Q: Which surface of the target does this nanobody cover? The target is a thiamine phosphate synthase/TenI domain-containing protein from Epsilonproteobacteria.

Target sequence: MIRYLISEPSYNYKSFKDANFVCYRNKNAVNFEEEAKAFIKKAKKEGIENIFLNTDYLLASKLKVTGVHLTSKQQNFISSAKKLGLKVIISCHNEEEIKKAIEEKVDFITYSPIFETPNKGKPKGIKNLEQIVCKYDVKIIALGGIITKEQIEKIKHTKAAGFASIRYFLDEE

Starting nanobody: QLQLVESGGGLVQAGGSMRLSCAASRNIENLFAGWHRQAPGKQRELVAKIQDTVSSYADSVKGRFTISRDNTKNTVYLQMNSLKVEDTAVYYCAAFSISRIETYWGQGTQVTVSS

The two are predicted to dock like this:
């Protein structure tokens, strides 16, 4: 399954080895490009083949990473990012956003929040994720409140393509 | 660079059984594997897929078809029972690579179900 590490600036990831997808994300970056370059260098050193940048598809193309992770408000930029040769992940929170992303031929979606996530409203839950995965022929990555192996096992049974997390990939030490 | 070769197709009477095989050129343990089919004049459709330990099927084949894989032989199988004329199609093996973000396709094998 896809194991997608989404970075958070307040955390220090000692290793990316439990992930096969990684995304640089910092909403408050002073110099996003320089921080992204450092993140990409670390990911490549650790053998991560699939590297994404959050939001900035022009920079993702400039830095020649695998792709971009677009927000749900960037639906109109999916085709532009793909024309630059990028793989595209887009955040989705409802079926309307999913349908539009499919029409734009996105490579992946995230569907969130699956579990309890602060300030994100009611979680969708495993049963709803299973229904969405069954209904739509797109590769769906579960996101939101995923921190335990037990949650990941439940996601596997939905036939989702994988999961994304900020906290799951933190070292316990 | 992953190569997929289907075999086991041919002519079969309605109500009969057939097993398709898909030999992969590499280890398939960490791939999402599936079977698709294309009937004359129709679009290619998903028939069955296997992801990790979980299988799923199109409604039209549930209870009649079974997907499986043997990782030691790098082979994916489709067991087709209670065949119908409507199952007549070219059957394609497909595998999705997470590391490459790419779907690989076989050349297809013809299945013809006669009444």
């Amino acid at each position: 399954m896809i194991r997608y590490l989404i970075s958070e600036p307040s955390y220090n990831y000692k290793s990316f080895k439990d992930a096969n997808f990684v995304c640089y994300r910092n909403k408050n970056a002073v110099n996003f490009e320089e921080e992204a370059k450092a993140f990409i260098k670390k990911a490549k050193k650790e053998g991560i083949e699939n590297i994404f940048l959050n939001t900035d598809y022009l920079l993702a193309s400039k830095l020649k990473v695998t792709g971009v992770h677009l927000t749900s408000k960037q639906q109109n930029f999916i085709s532009s990012a793909k024309k630059l040769g990028l793989k595209v992940i887009i955040s989705c929170h409802n079926e309307e956003e999913i349908k539009k992303a499919i029409e734009e031929k996105v490579d992946f979606i995230t569907y969130s929040p699956i579990f309890e996530t602060p300030n994100k409203g009611k979680p969708k839950g495993i049963k709803n994720l299973e229904q969405i995965v069954c209904k739509y022929d797109v590769k769906i990555i579960a996101l939101g409140g995923i921190i335990t192996k037990e949650q990941i096992e439940k996601i596997k049974h939905t036939k989702a393509a994988g999961f994304a997390s900020i906290r799951y990939f933190l070292d316990e030490e | 660079q992953l190569q997929l070769v289907e075999s086991g197709g041919g002519l079969v009477q309605a109500g009969g059984s057939m097993r398709l095989s898909c030999a992969a050129s590499r280890n398939i343990e960490n791939l999402f594997a599936g079977w698709h089919r294309q009937a004359p004049g129709k679009q290619r459709e998903l028939v069955a897929k296997i992801q990790d330990t979980v299988s799923s099927y199109a409604d039209s084949v549930k209870g009649r078809f079974t997907i499986s894989r043997d990782n030691t032989k790098n082979t994916v199988y489709l067991q087709m029972n209670s065949l119908k004329v409507e199952d007549t199609a070219v059957y394609y093996c497909a595998a999705f690579s997470i590391s490459r973000i790419e779907t690989y396709w076989g050349q297809g094998t013809q299945v013809t179900v006669s009444s």

A: It covers the target's N-terminus, neighboring strands and loops, and part of a helix, where hydrophobic side chains lie among lysines. All structures and binding effects here are computed, not measured. Numbering runs sequentially along each chain, without an antibody scheme.

Q: Suppose F32W, D52M and S99L were present. Would the nanobody bind more poorly?

A: Yes, far more poorly, by prediction. Originally, Phe32 in CDR1 rests on target Met1 and Ala161, Asp52 in CDR2 grazes target Met1 and Lys156, and Ser99 in CDR3 makes a backbone hydrogen bond to target Asn50. The mutant cannot be placed reliably, so its contacts are unknown.

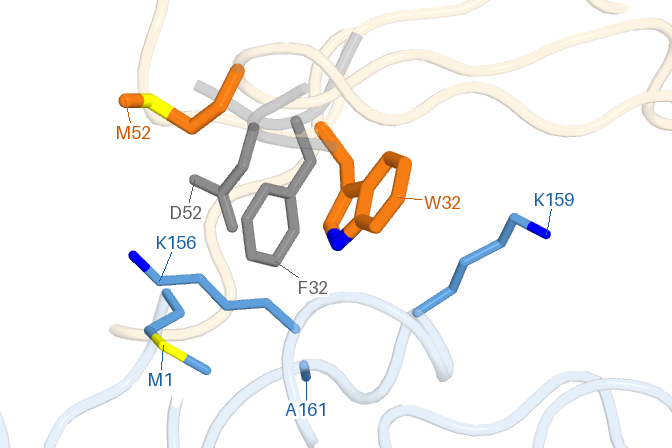
F32W and D52M are overlaid on the earlier pose near target Met1, Lys156 and Ala161, with old side chains gray, new ones orange and target residues blue. Dashes in these pictures mark polar contacts in a single prediction; the text counts only contacts that most of the models share.

Q: Is binding lost with F32R, D52G and S99R?

A: Yes, predicted binding declines sharply, with no dependable pose. Arginine at binder position 32 puts charge into a nonpolar contact, one possible cause among the three changes.

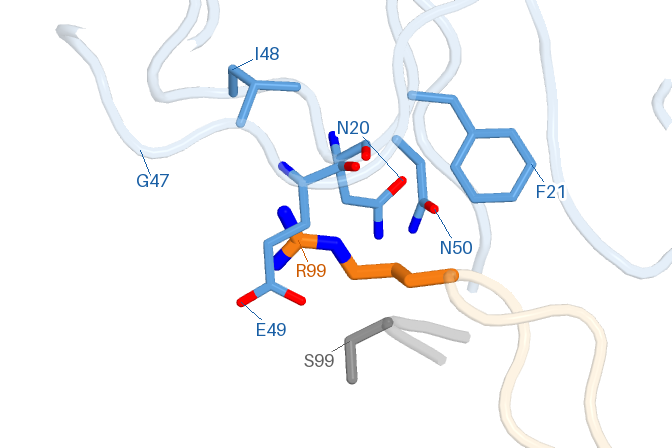
S99R is overlaid on the earlier pose near target Glu49 and Asn50.

Q: Do Q51W, V54L and S56Q strengthen or weaken the complex?

A: They greatly weaken the modelled complex, leaving its geometry uncertain. All three original CDR2 residues meet target Lys159, with Gln51 hydrogen-bonding to its backbone. A bulky tryptophan may be unable to keep that bond.

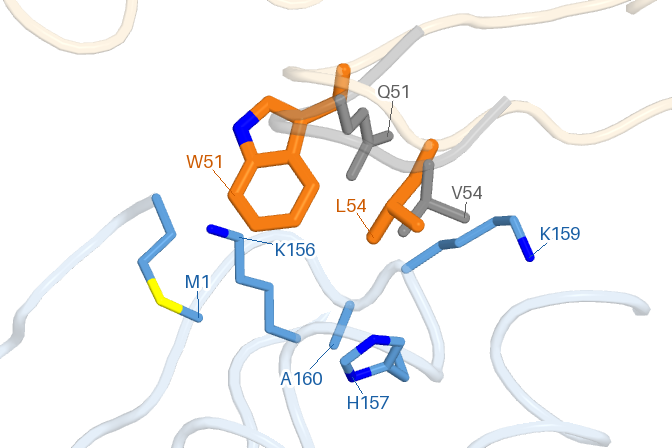
V54L and Q51W appear with target Lys156, His157 and Lys159.

Q: Assume S55L and I101V were introduced. Is binding predicted to drop?

A: Yes, it is predicted to drop. Binder position 55 still only brushes target Lys159. Val101 keeps isoleucine's contacts with target Phe21, Asn50, Lys87 and Phe108 and adds a backbone hydrogen bond to Lys87, which also gains a salt bridge with binder Glu102. These contacts do not explain the decline, though valine may fill the site less fully.

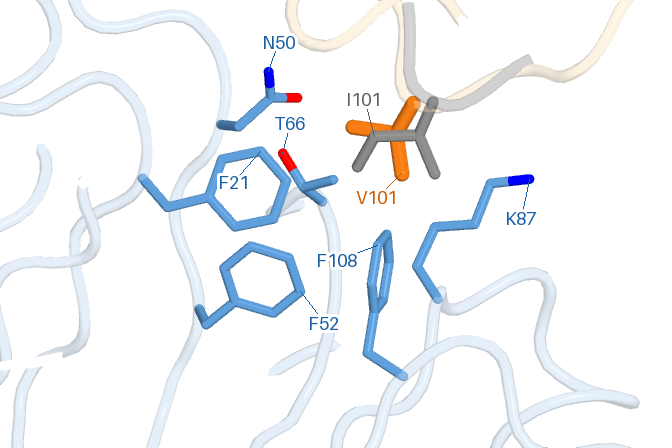
I101V appears with target Phe21, Asn50, Lys87 and Phe108.

Q: Do D52K and I98M improve binding, or are they a liability?

A: They are a large predicted liability, with no trustworthy placement. Binder Ile98 nestles against target Met1, Ile2 and Phe21, where flexible methionine may fit less well. Binder Lys52 might also repel target Lys156.

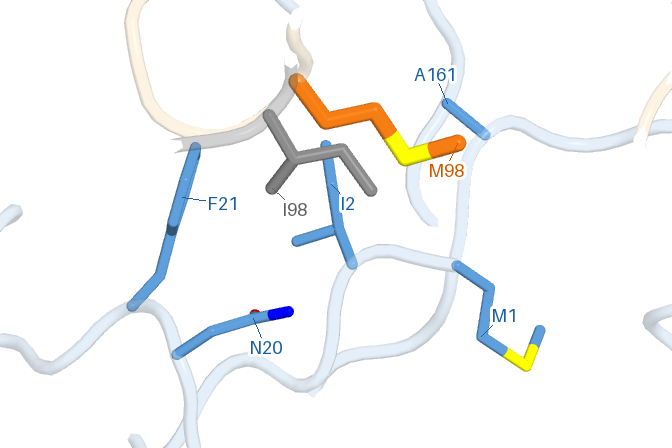
I98M is overlaid on the earlier pose near target Met1, Ile2 and Phe21.

Q: Suppose I98Y, S99Q and I101M were present. Would this be a poorer binder?

A: Yes, a far poorer one is predicted, and its pose is unresolved. Both CDR3 isoleucines lean on target Phe21, so their compact, branched shapes may matter on these strands.

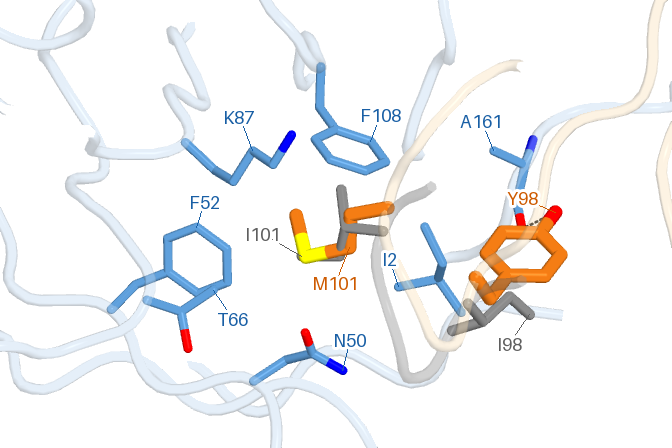
I101M and I98Y appear with target Ile2, Asn50 and Phe108.

Q: Is binding lost with F32W and V54L?

A: No, predicted binding improves, and this becomes the working design. Trp32 keeps target Ala161 but leaves Met1, against which binder Asp52 now settles. Leu54 keeps target His157 and trades Lys159 for Lys156. The larger hydrophobic side chains may fit more snugly, but neither can be credited alone.

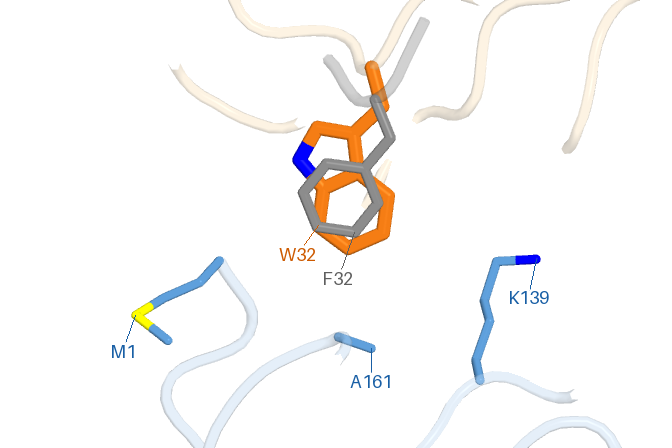
F32W appears with target Met1, Lys139 and Ala161.

Q: Do K49D, S56W and I98L strengthen or weaken this complex?

A: They weaken it greatly in the prediction, and no clear pose emerges. Binder Lys49 skims target Lys159 and binder Ser56 lies against it. Tryptophan could crowd that spot, while leucine's different branching could disturb the fit at binder position 98.

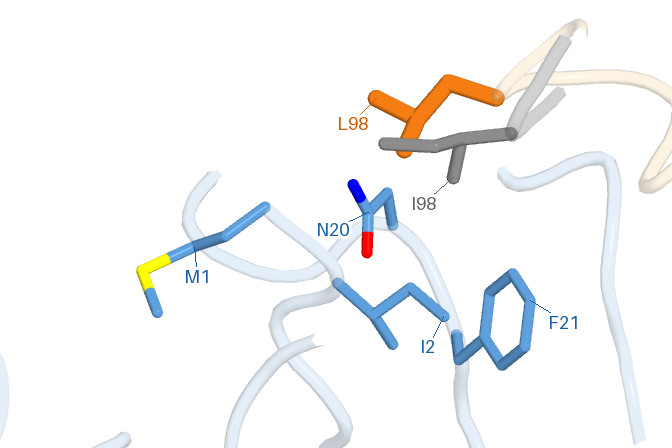
I98L is overlaid on the earlier pose near target Met1, Ile2 and Phe21.

Q: Assume W32I and I101E were introduced. Is binding expected to drop?

A: Yes, a steep drop is expected, with the new contacts undetermined. The binder loses its ring against target Ala161, and burying glutamate beside target Phe21 and Phe108 is probably costly, despite nearby Lys87.

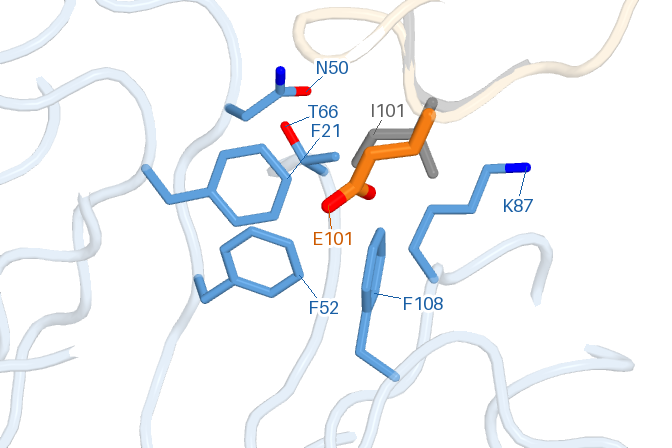
I101E is overlaid on the earlier pose near target Phe21, Lys87 and Phe108.

Q: Are F96Q and S99L an improvement or a liability?

A: A severe predicted liability, without a credible pose. Phe96 in CDR3 lies against target Phe108 and Lys139, and polar glutamine is probably a poor substitute for its flat, nonpolar ring.

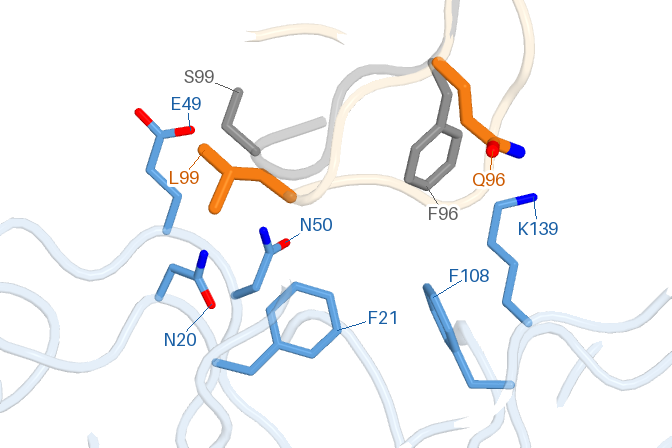
S99L and F96Q are overlaid on the earlier pose near target Asn50, Phe108 and Lys139.

Q: Suppose W32F, A33V and Q51G were present. Would binding be poorer?

A: Yes, computed binding is far poorer and the placement uncertain. Glycine removes the side chain that, in the working design, hydrogen-bonds to the backbone of target Lys159 and Ala160. The smaller ring at binder position 32 may contribute, as might replacing binder Ala33, although it has no lasting target contact.

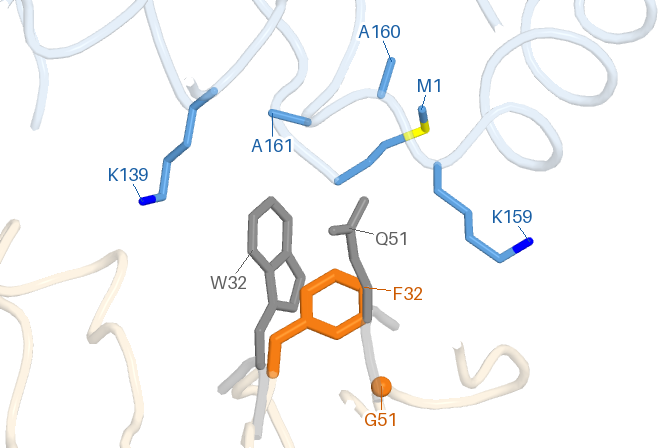
W32F and Q51G are overlaid on the earlier pose near target Lys159, Ala160 and Ala161.

Q: Is binding lost with D52Y, F96D and I98L?

A: Yes, predicted binding falls heavily, leaving no reliable structure. Binder Asp52, which hydrogen-bonds to the backbone of target Met1, is gone, and a charge replaces the ring beside target Phe108. Either could hurt, as could binder Leu98.

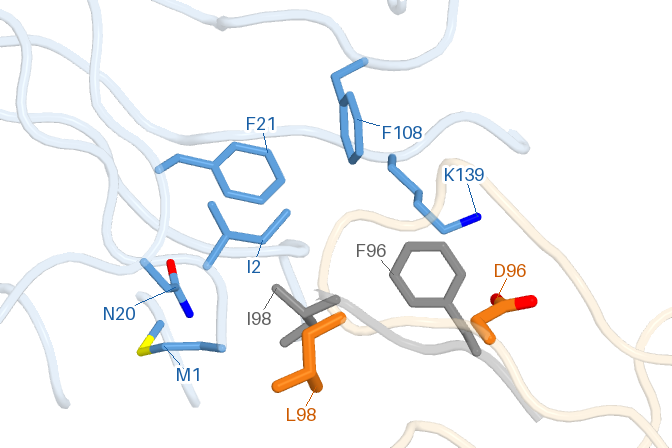
I98L and F96D are overlaid on the earlier pose near target Ile2, Phe21 and Phe108.

Q: Do E29D, W32F and S99R strengthen or weaken the complex?

A: They greatly weaken the modelled complex. Arg99 keeps the backbone bond to target Asn50 and gains a salt bridge with target Glu49. Phe32 still meets target Ala161, and binder position 29 remains without stable contact. However, binder Asp52 loses its hydrogen bond and packing with target Met1, which may outweigh the new charge pair.

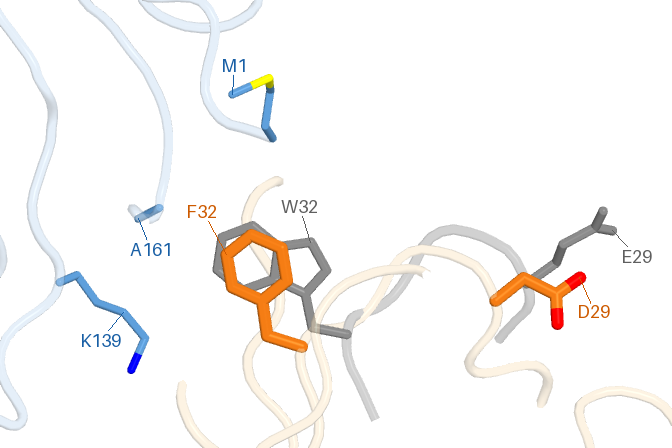
W32F and E29D appear with target Met1, Lys139 and Ala161.

Q: Assume W32F and F96W were introduced. Is binding predicted to drop?

A: Yes, it is predicted to plunge, with no settled pose. The rings seem not to be interchangeable: tryptophan may crowd target Phe108 and Lys139, or phenylalanine may underfill the space by target Ala161.

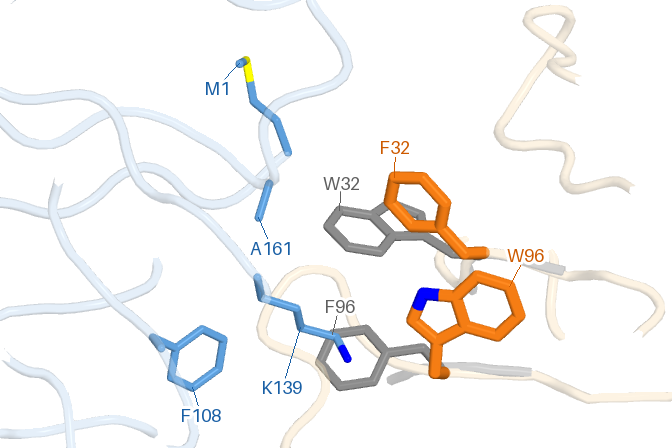
W32F and F96W are overlaid on the earlier pose near target Phe108, Lys139 and Ala161.

Q: Do Q51N, L54Y and S99T improve binding, or are they a liability?

A: They are a major predicted liability, and the arrangement is unclear. Binder Asn51, a carbon shorter than glutamine, may not reach the target backbone, while binder Tyr54 may be too bulky beside the target helix at Lys156 and His157.

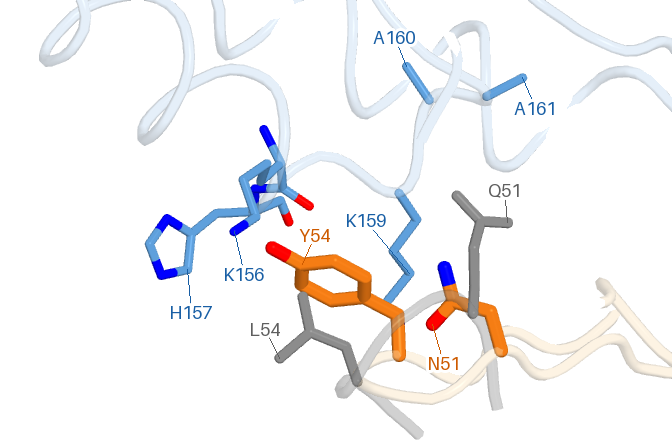
L54Y and Q51N appear with target Lys156, His157, Lys159 and Ala160.

Q: Suppose E29D, T53G and S55P were present. Would this be a poorer binder?

A: No, a better one is predicted, and it becomes the working design. Binder position 29 still lacks lasting contact, Gly53 gives up threonine's faint touch on target Lys156, and Pro55 grazes target Lys159 as serine does. These contacts do not explain the gain. Glycine's backbone freedom and proline's rigidity might favor the bound shape of CDR2.

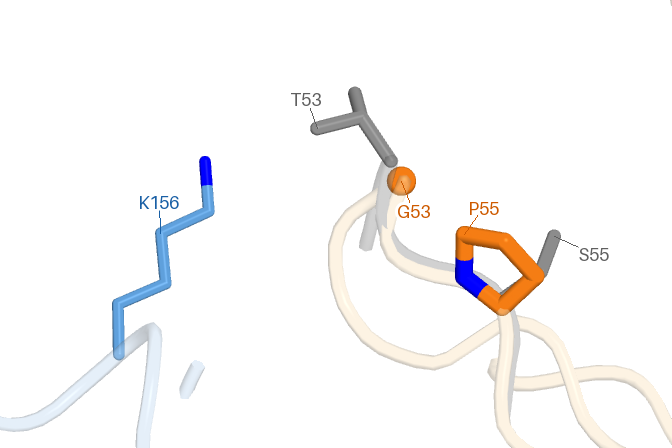
S55P and T53G appear with target Lys156.

Q: Is binding lost with Q51I and I98N?

A: Yes, computed binding declines drastically, without a convincing pose. Isoleucine's side chain cannot hydrogen-bond to target Lys159 and Ala160, while asparagine brings polarity to target Met1, Ile2 and Phe21. Both are plausible mismatches.

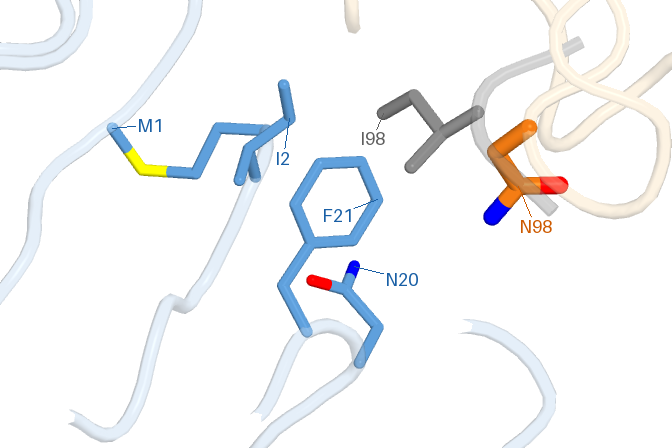
I98N is overlaid on the earlier pose near target Met1, Ile2 and Phe21.

Q: Which design ranks highest overall?

A: The one carrying E29D, F32W, T53G, V54L and S55P. It is predicted to be far better than the start, with a confidently modelled interface.

Its sequence: QLQLVESGGGLVQAGGSMRLSCAASRNIDNLWAGWHRQAPGKQRELVAKIQDGLPSYADSVKGRFTISRDNTKNTVYLQMNSLKVEDTAVYYCAAFSISRIETYWGQGTQVTVSS

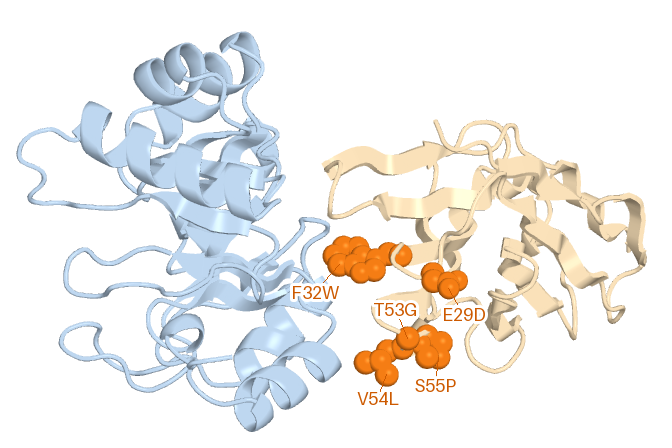
The final complex shows the target in pale blue and the binder in pale orange, with side chains that differ from the start as orange spheres.

Q: What does this target want from a binder?

A: The predictions favor a hydrophobic CDR3: Phe96 against target Phe108 and Lys139, Ile98 against target Met1, Ile2 and Phe21, and Ile101 against target Phe21 and Phe108. Binder positions 98 and 99 add backbone hydrogen bonds to target Asn50.

In the other loops, they favor a large aromatic Trp32 by target Lys139 and Ala161, together with aliphatic Leu54 by target Lys156, His157 and Lys159. Polar side chains reach the target's backbone, binder Gln51 at Lys159 and Ala160 and binder Asp52 at Met1, perhaps helped by Gly53 and Pro55 shaping CDR2.

They disfavor mutants that put polarity or charge at binder positions 96, 98 or 101, reshape those side chains, or replace Gln51 or Asp52. An added salt bridge is no guarantee of a gain. Because every mutant combines replacements, each single-position preference remains an inference.